The binder covers a helical surface of tubulin-specific chaperone A. One end of this surface is rich in arginine and lysine, while the other mixes acidic side chains with tyrosine and methionine.

Target sequence: MATVRNLKIKTSTCKRILKELHSYEKEVEREAAKTADMKEKGADPCDLKQQENVLAESRMMVPDCHKRLEASLADLKATLAELEEANEKEGPEFEDARSTIIEVEKLFQTTEA

Starting binder, a 76-residue minibinder: SDSGAAQLEGLSLRERYSKRMRGRAELRKIREGMLEDKSPEEMERLLAAAEKAVEPFPELREMLKEIRAEVKELQQ

Predicted structure:
Amino acid sequence: MATVRNLKIKTSTCKRILKELHSYEKEVEREAAKTADMKEKGADPCDLKQQENVLAESRMMVPDCHKRLEASLADLKATLAELEEANEKEGPEFEDARSTIIEVEKLFQTTEA
Amino acid sequence: SDSGAAQLEGLSLRERYSKRMRGRAELRKIREGMLEDKSPEEMERLLAAAEKAVEPFPELREMLKEIRAEVKELQQ
Repeated sequence: MATVRNLKIKTSTCKRILKELHSYEKEVEREAAKTADMKEKGADPCDLKQQENVLAESRMMVPDCHKRLEASLADLKATLAELEEANEKEGPEFEDARSTIIEVEKLFQTTEA
Repeated sequence: SDSGAAQLEGLSLRERYSKRMRGRAELRKIREGMLEDKSPEEMERLLAAAEKAVEPFPELREMLKEIRAEVKELQQ
């Protein structure tokens, strides 16, 4: 059964995956800049290949985080809906869940200009 | 320390990715255990397994630190 405890846990899960996604996005930017700098300076081919593997790994983590975040969001929404149907819908845990849902849903909308 | 970083040396892209995904799977098991209200003894086993799996990955170690604090809070 859905509980306020479960709502709190699922909300924190979404927040941590979102934080992880942003961390990997920052890592991709950092590793891409490093790779570009190494190419510009004529770095050793073996060093460049290792760096390209690091960058590629970072890039693979972003779509994975998106997928996990989507699943976590659906689970949070289902838990919130069940509690609201049982007329449990107010309190700081509910406000936190709703705010988190709004923040995460922005990511699944078009972010391009 | 460096033992985590040493575990990644010489690994292919696929091996690094697979190892990282295993660490994330172990973190997911902790979350599931929290939702299932597993016993403190079972939770400690999950935490220990996750600690080993996430050691090479600083971002996962940070996540485990936060999750461990949450587990402690829920057990009070």

Helices 2 and 4 of the binder run from the target's R5, I9 and R16 toward its Y24, E57 and M61. Each step makes one substitution in the best design so far, and only improvements are carried forward. All structures and outcomes here are computed predictions, untested by experiment.

## Step 1: L74D

Once L74D is in the sequence, predicted affinity is about unchanged. In binder helix 4, leucine rests against the target's R5 and I9. Aspartate trades that packing for a salt bridge to R5, while binder R31 loses its hydrogen bond to target T13. Gains and losses appear to cancel, and L74 stays.

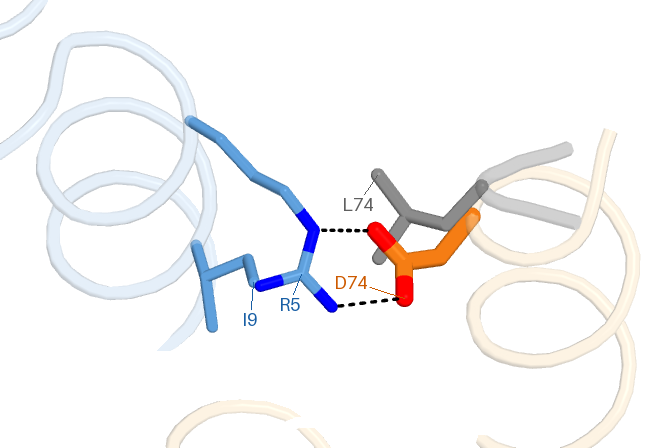
L74D beside target R5 and I9, with the old side chain gray, the new one orange and target residues blue. Throughout, dashed lines are the polar contacts of just the one model drawn; some don't hold up in repeat predictions, and the text doesn't count them.

## Step 2: R16Y

Modelling places R16Y far below the best design so far. The binder's R16, in helix 2, lies against target E57, and with tyrosine no reliable binding arrangement emerges. A positive charge probably suits this acidic neighbour better than a bulky neutral ring.

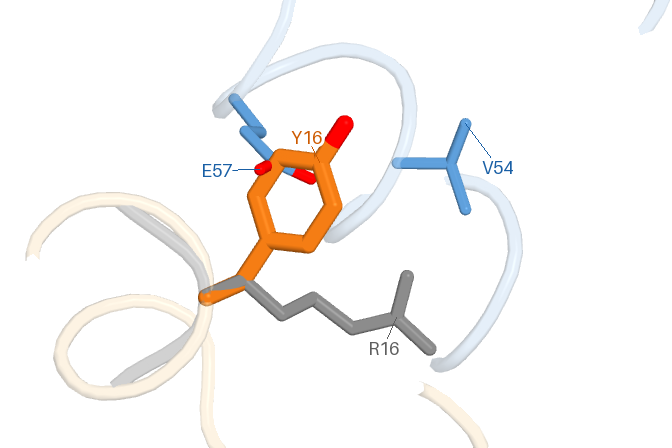
R16Y laid onto the earlier pose, near target V54 and E57.

## Step 3: L60Y

With L60Y on the binder, computed affinity decreases. This helix 4 leucine only grazes target E20 and Y24, yet the variant cannot be placed with confidence. Such marginal contacts do not explain the loss, though the larger ring might disturb the binder's own packing.

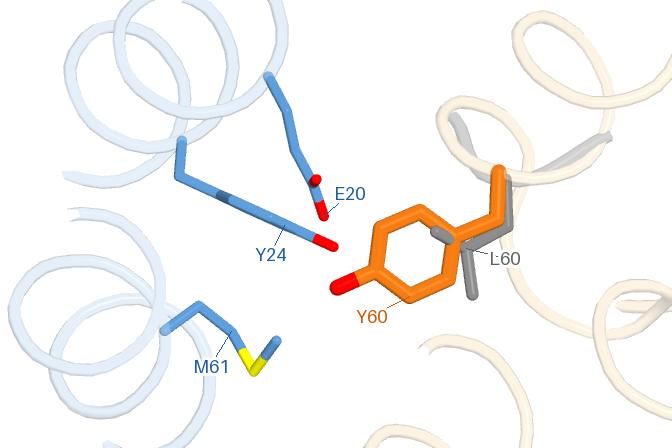
L60Y laid onto the earlier pose, near target E20, Y24 and M61.

## Step 4: F57K

Binding after F57K is predicted to be much weaker. F57 sits in a binder loop and scarcely reaches target E57, so direct contact does not explain why the complex becomes uncertain. The ring may support the binder's fold in a way that charged lysine cannot.

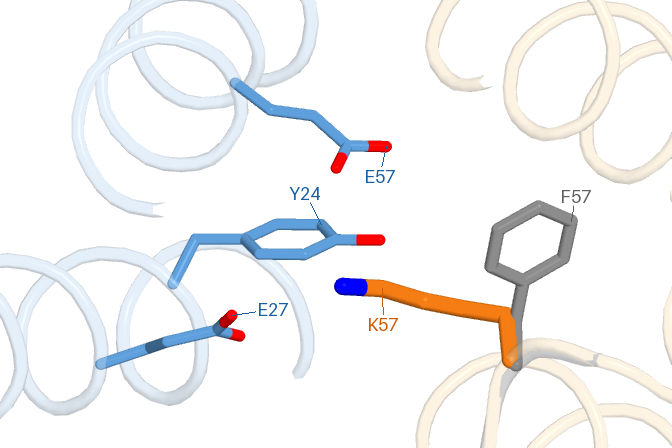
F57K laid onto the earlier pose, near target Y24, E27 and E57.

## Step 5: E70A

Once E70A is made, affinity is expected to be far lower. From binder helix 4, glutamate forms a hydrogen bond with target S12 and a salt bridge with target R16. Alanine can make neither, which probably explains why the binder no longer settles into a clear position.

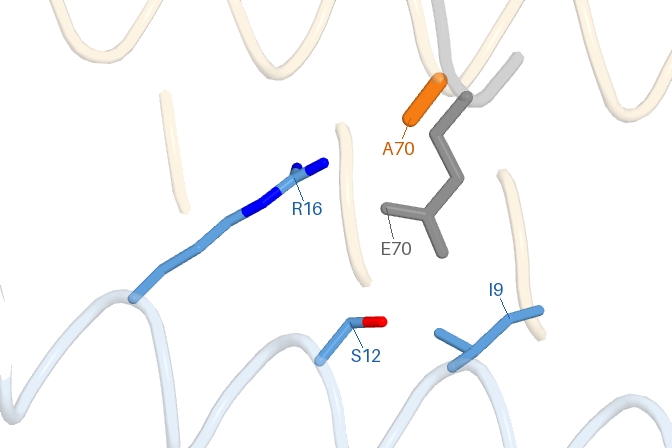
E70A with target I9, S12 and R16.

## Step 6: L35K

The prediction for L35K falls far below the best design so far. Leucine in binder helix 2 nestles against target N6, I9 and K10, whereas lysine leaves the docking uncertain. It likely spoils nonpolar packing and brings positive charge to an already basic patch.

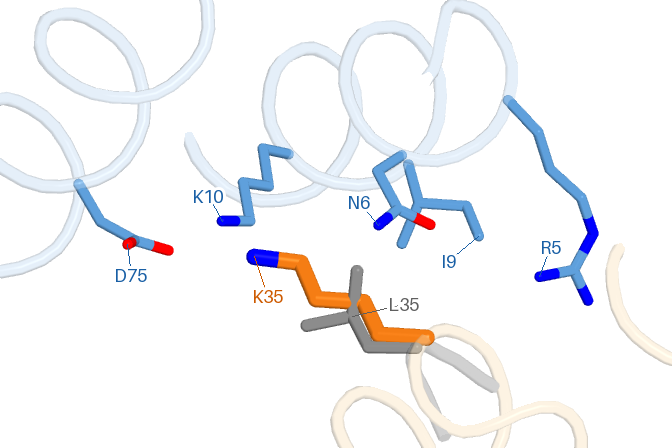
L35K laid onto the earlier pose, near target R5, N6, I9 and K10.

## Step 7: L35G

With L35G on the binder, modelled affinity drops sharply. Glycine removes the side chain that meets target N6, I9 and K10, and no dependable complex results. Since no charge is added, the packing itself seems to matter, although glycine may also loosen the helix.

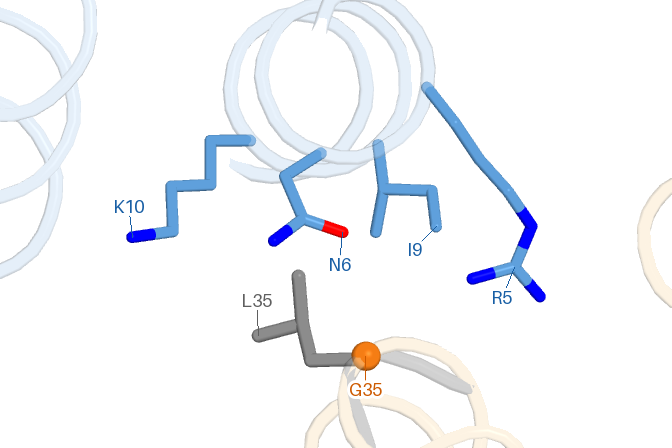
L35G laid onto the earlier pose, near target R5, N6, I9 and K10.

## Step 8: R20V

Binding after R20V is computed to be much weaker. R20 in binder helix 2 forms a salt bridge with target E57, hydrogen-bonds to target Y24, and leans on that ring and target M61. The variant has no well-defined placement, plausibly because valine lacks both the reach and the polar tip.

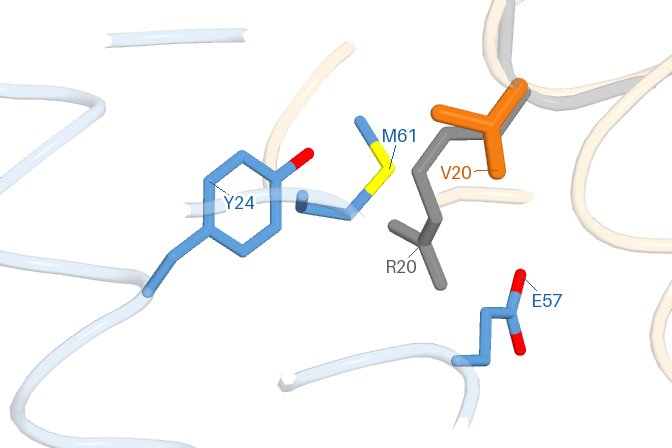
R20V laid onto the earlier pose, near target Y24, E57 and M61.

## Step 9: E70Q

Once E70Q is in the sequence, predicted affinity is far higher. Glutamine keeps the hydrogen bond to target S12 and replaces the salt bridge to target R16 with a hydrogen bond. Binder R31 also no longer holds its positive charge close to that arginine. Relief of this repulsion may contribute, and a neutral amide seems able to outdo a charged partner here. E70Q is carried forward.

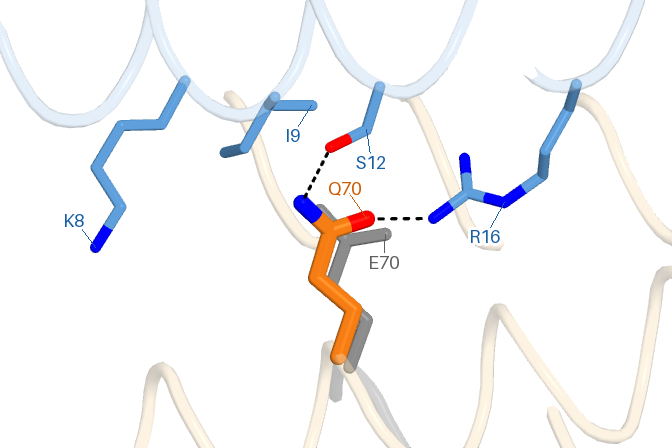
E70Q with target K8, I9, S12 and R16.

## Step 10: L35E

Modelling puts L35E far below the best design so far, which now contains Q70. Glutamate might seem suited to a basic patch, but no convincing arrangement replaces leucine's fit against target N6, I9 and K10. Together with lysine and glycine, this suggests a need for nonpolar bulk.

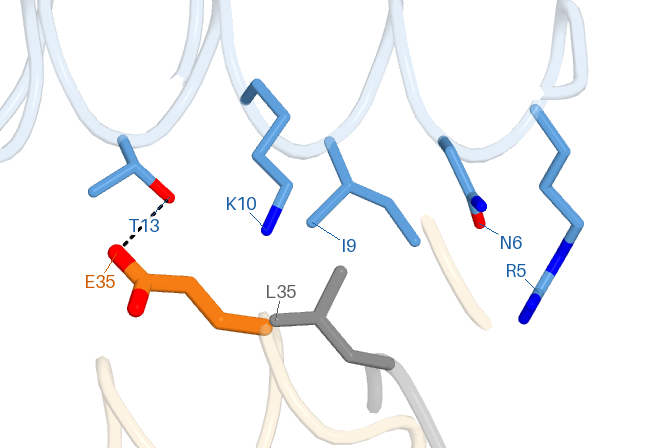
L35E with target R5, N6, I9, K10 and T13.

## Step 11: M21Y

With M21Y on the binder, expected affinity falls steeply. The helix 2 methionine touches target M61, and tyrosine leaves the bound position unresolved. A flexible side chain can mould itself to another methionine, which a wide, rigid ring may fail to do.

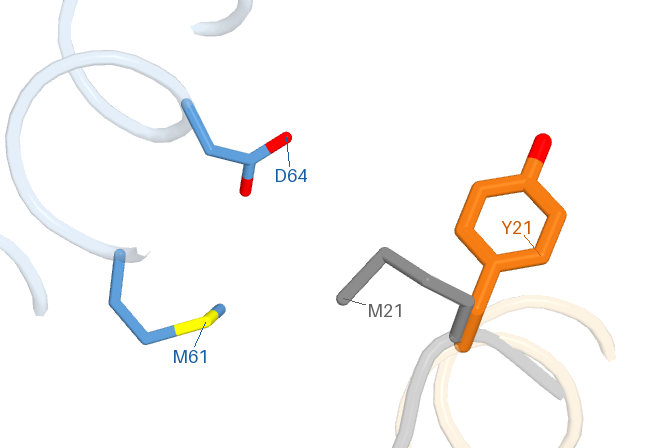
M21Y laid onto the earlier pose, near target M61 and D64.

## Step 12: E66A

Predicted binding after E66A is much weaker. Glutamate in binder helix 4 forms a salt bridge with target K19, and the alanine variant cannot be reliably positioned. Losing that charge pair is the likely cause.

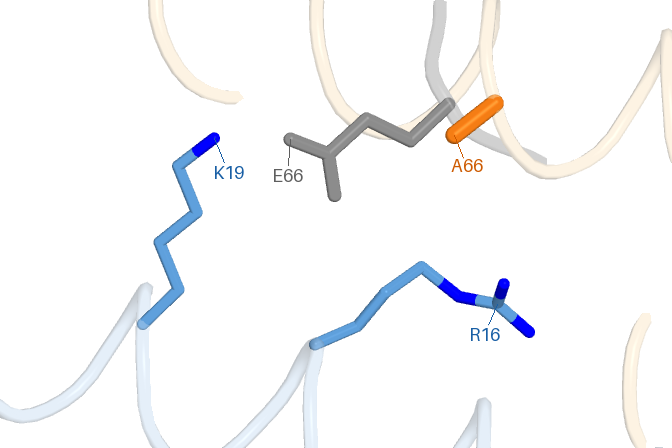
E66A with target R16 and K19.

## Step 13: Q70S

Once Q70S is made, computed affinity is far lower. Glutamine hydrogen-bonds to both S12 and R16 of the target, while serine gives an uncertain complex. Serine is polar but, like alanine, short, so this position appears to need the reach that glutamine and glutamate share.

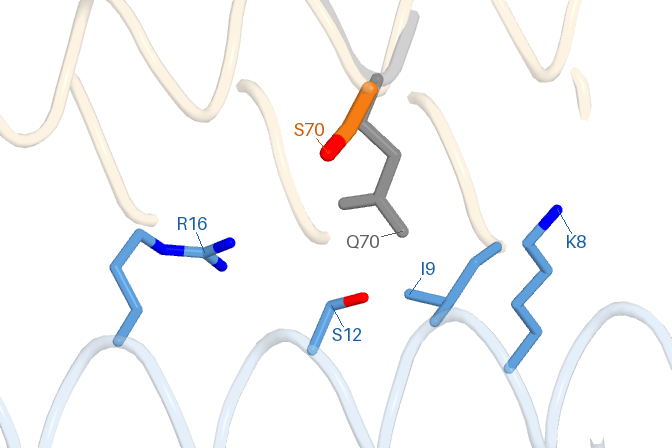
Q70S with target K8, I9, S12 and R16.

## Step 14: L13K

The prediction ranks L13K far below the best design so far. Leucine in binder helix 2 covers target A56 and E57. Lysine instead ends up near the like charge of target K34, and binder M63 loses contact with target E20. Lost packing and repulsion probably both contribute.

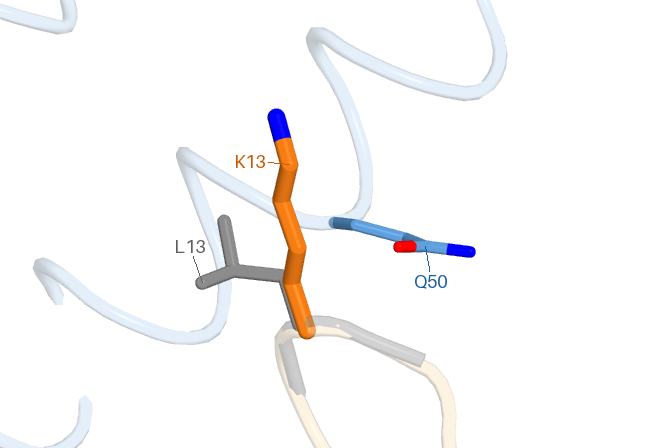
L13K near target Q50, with the old binder laid onto the new pose.

## Step 15: R24S

With R24S on the binder, modelled affinity decreases. This helix 2 arginine makes salt bridges to target E20 and D64 and a hydrogen bond to target Y24, despite lying against the target's positive R68. Serine merely brushes R68, and binder E59 also loses its hydrogen bond to Y24. The arginine's attractions apparently outweigh its repulsion.

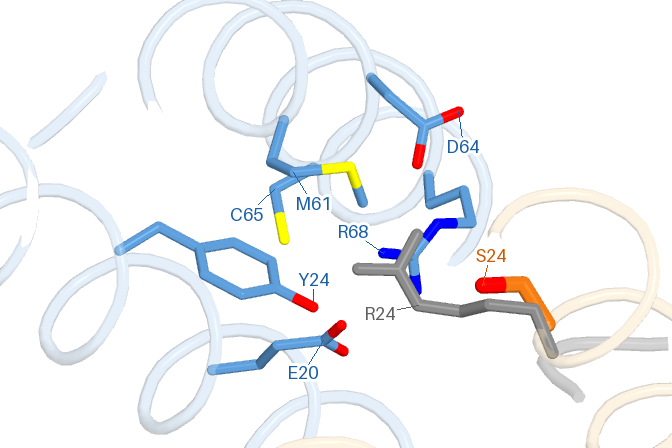
R24S with target E20, Y24, D64 and R68.

## Step 16: R31E

Binding after R31E is predicted to be stronger. In the best design so far, this helix 2 arginine simply rests on target T13. Glutamate keeps that contact and adds a salt bridge to target R16, so matching the local charge is the likely benefit. R31E is kept alongside E70Q.

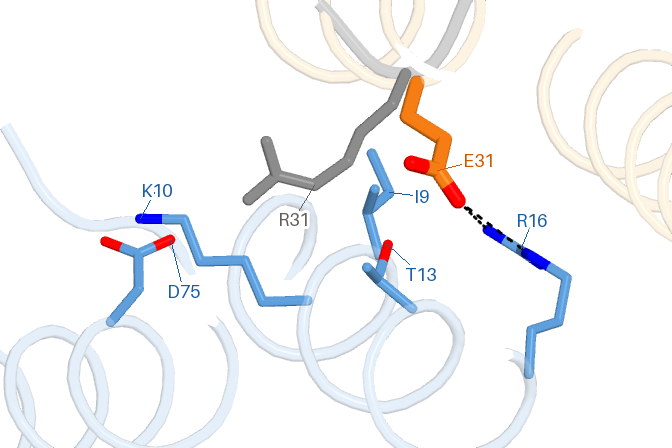
R31E with target I9, K10, T13 and R16.

## Step 17: E59I

Once E59I is in the sequence, affinity is expected to be higher. Glutamate in binder helix 4 touches and hydrogen-bonds to target Y24, whereas isoleucine sits against both S23 and Y24 of the target. Binder R20 regains its hydrogen bond and packing with Y24 as binder R24 loses its bond to that residue. Binder M63 also gains contact with target K19, and binder E31 leaves target T13. A nonpolar neighbour may suit the tyrosine ring, though these rearrangements could share the credit. E59I is kept.

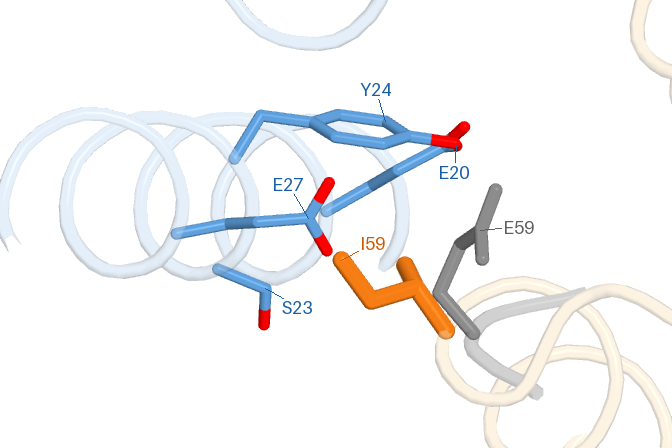
E59I with target E20, S23, Y24 and E27.

## What the target wants

The best design overall is R31E+E59I+E70Q, which has a confidently modelled interface and is predicted to bind far better than the start.

Final sequence: SDSGAAQLEGLSLRERYSKRMRGRAELRKIEEGMLEDKSPEEMERLLAAAEKAVEPFPILREMLKEIRAQVKELQQ

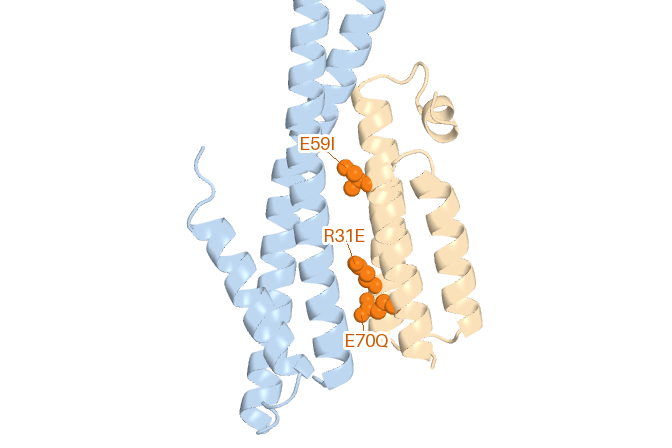
The final complex, with the target pale blue, the binder pale orange and the side chains of R31E+E59I+E70Q as orange spheres.

Along the target's basic stretch, the predictions favor long polar or acidic binder side chains: Q70 reaching target S12 and R16, E31 pairing with that same arginine, and E66 pairing with target K19. Charge matching has limits, since aspartate at binder position 74 brings no clear gain, and position 35 favors leucine against target I9 over either charge.

Around target Y24, E57 and M61, the predictions favor arginines at binder positions 16, 20 and 24, all within reach of acidic partners. They are accompanied by nonpolar packing from binder L13, M21 and I59. Binder F57 and L60 are also worth preserving, although they hardly meet the target.

The predictions argue against shortening the side chains at binder positions 20, 24, 35, 66 and 70, placing lysine at 13, 35 or 57, and introducing tyrosine at 16, 21 or 60.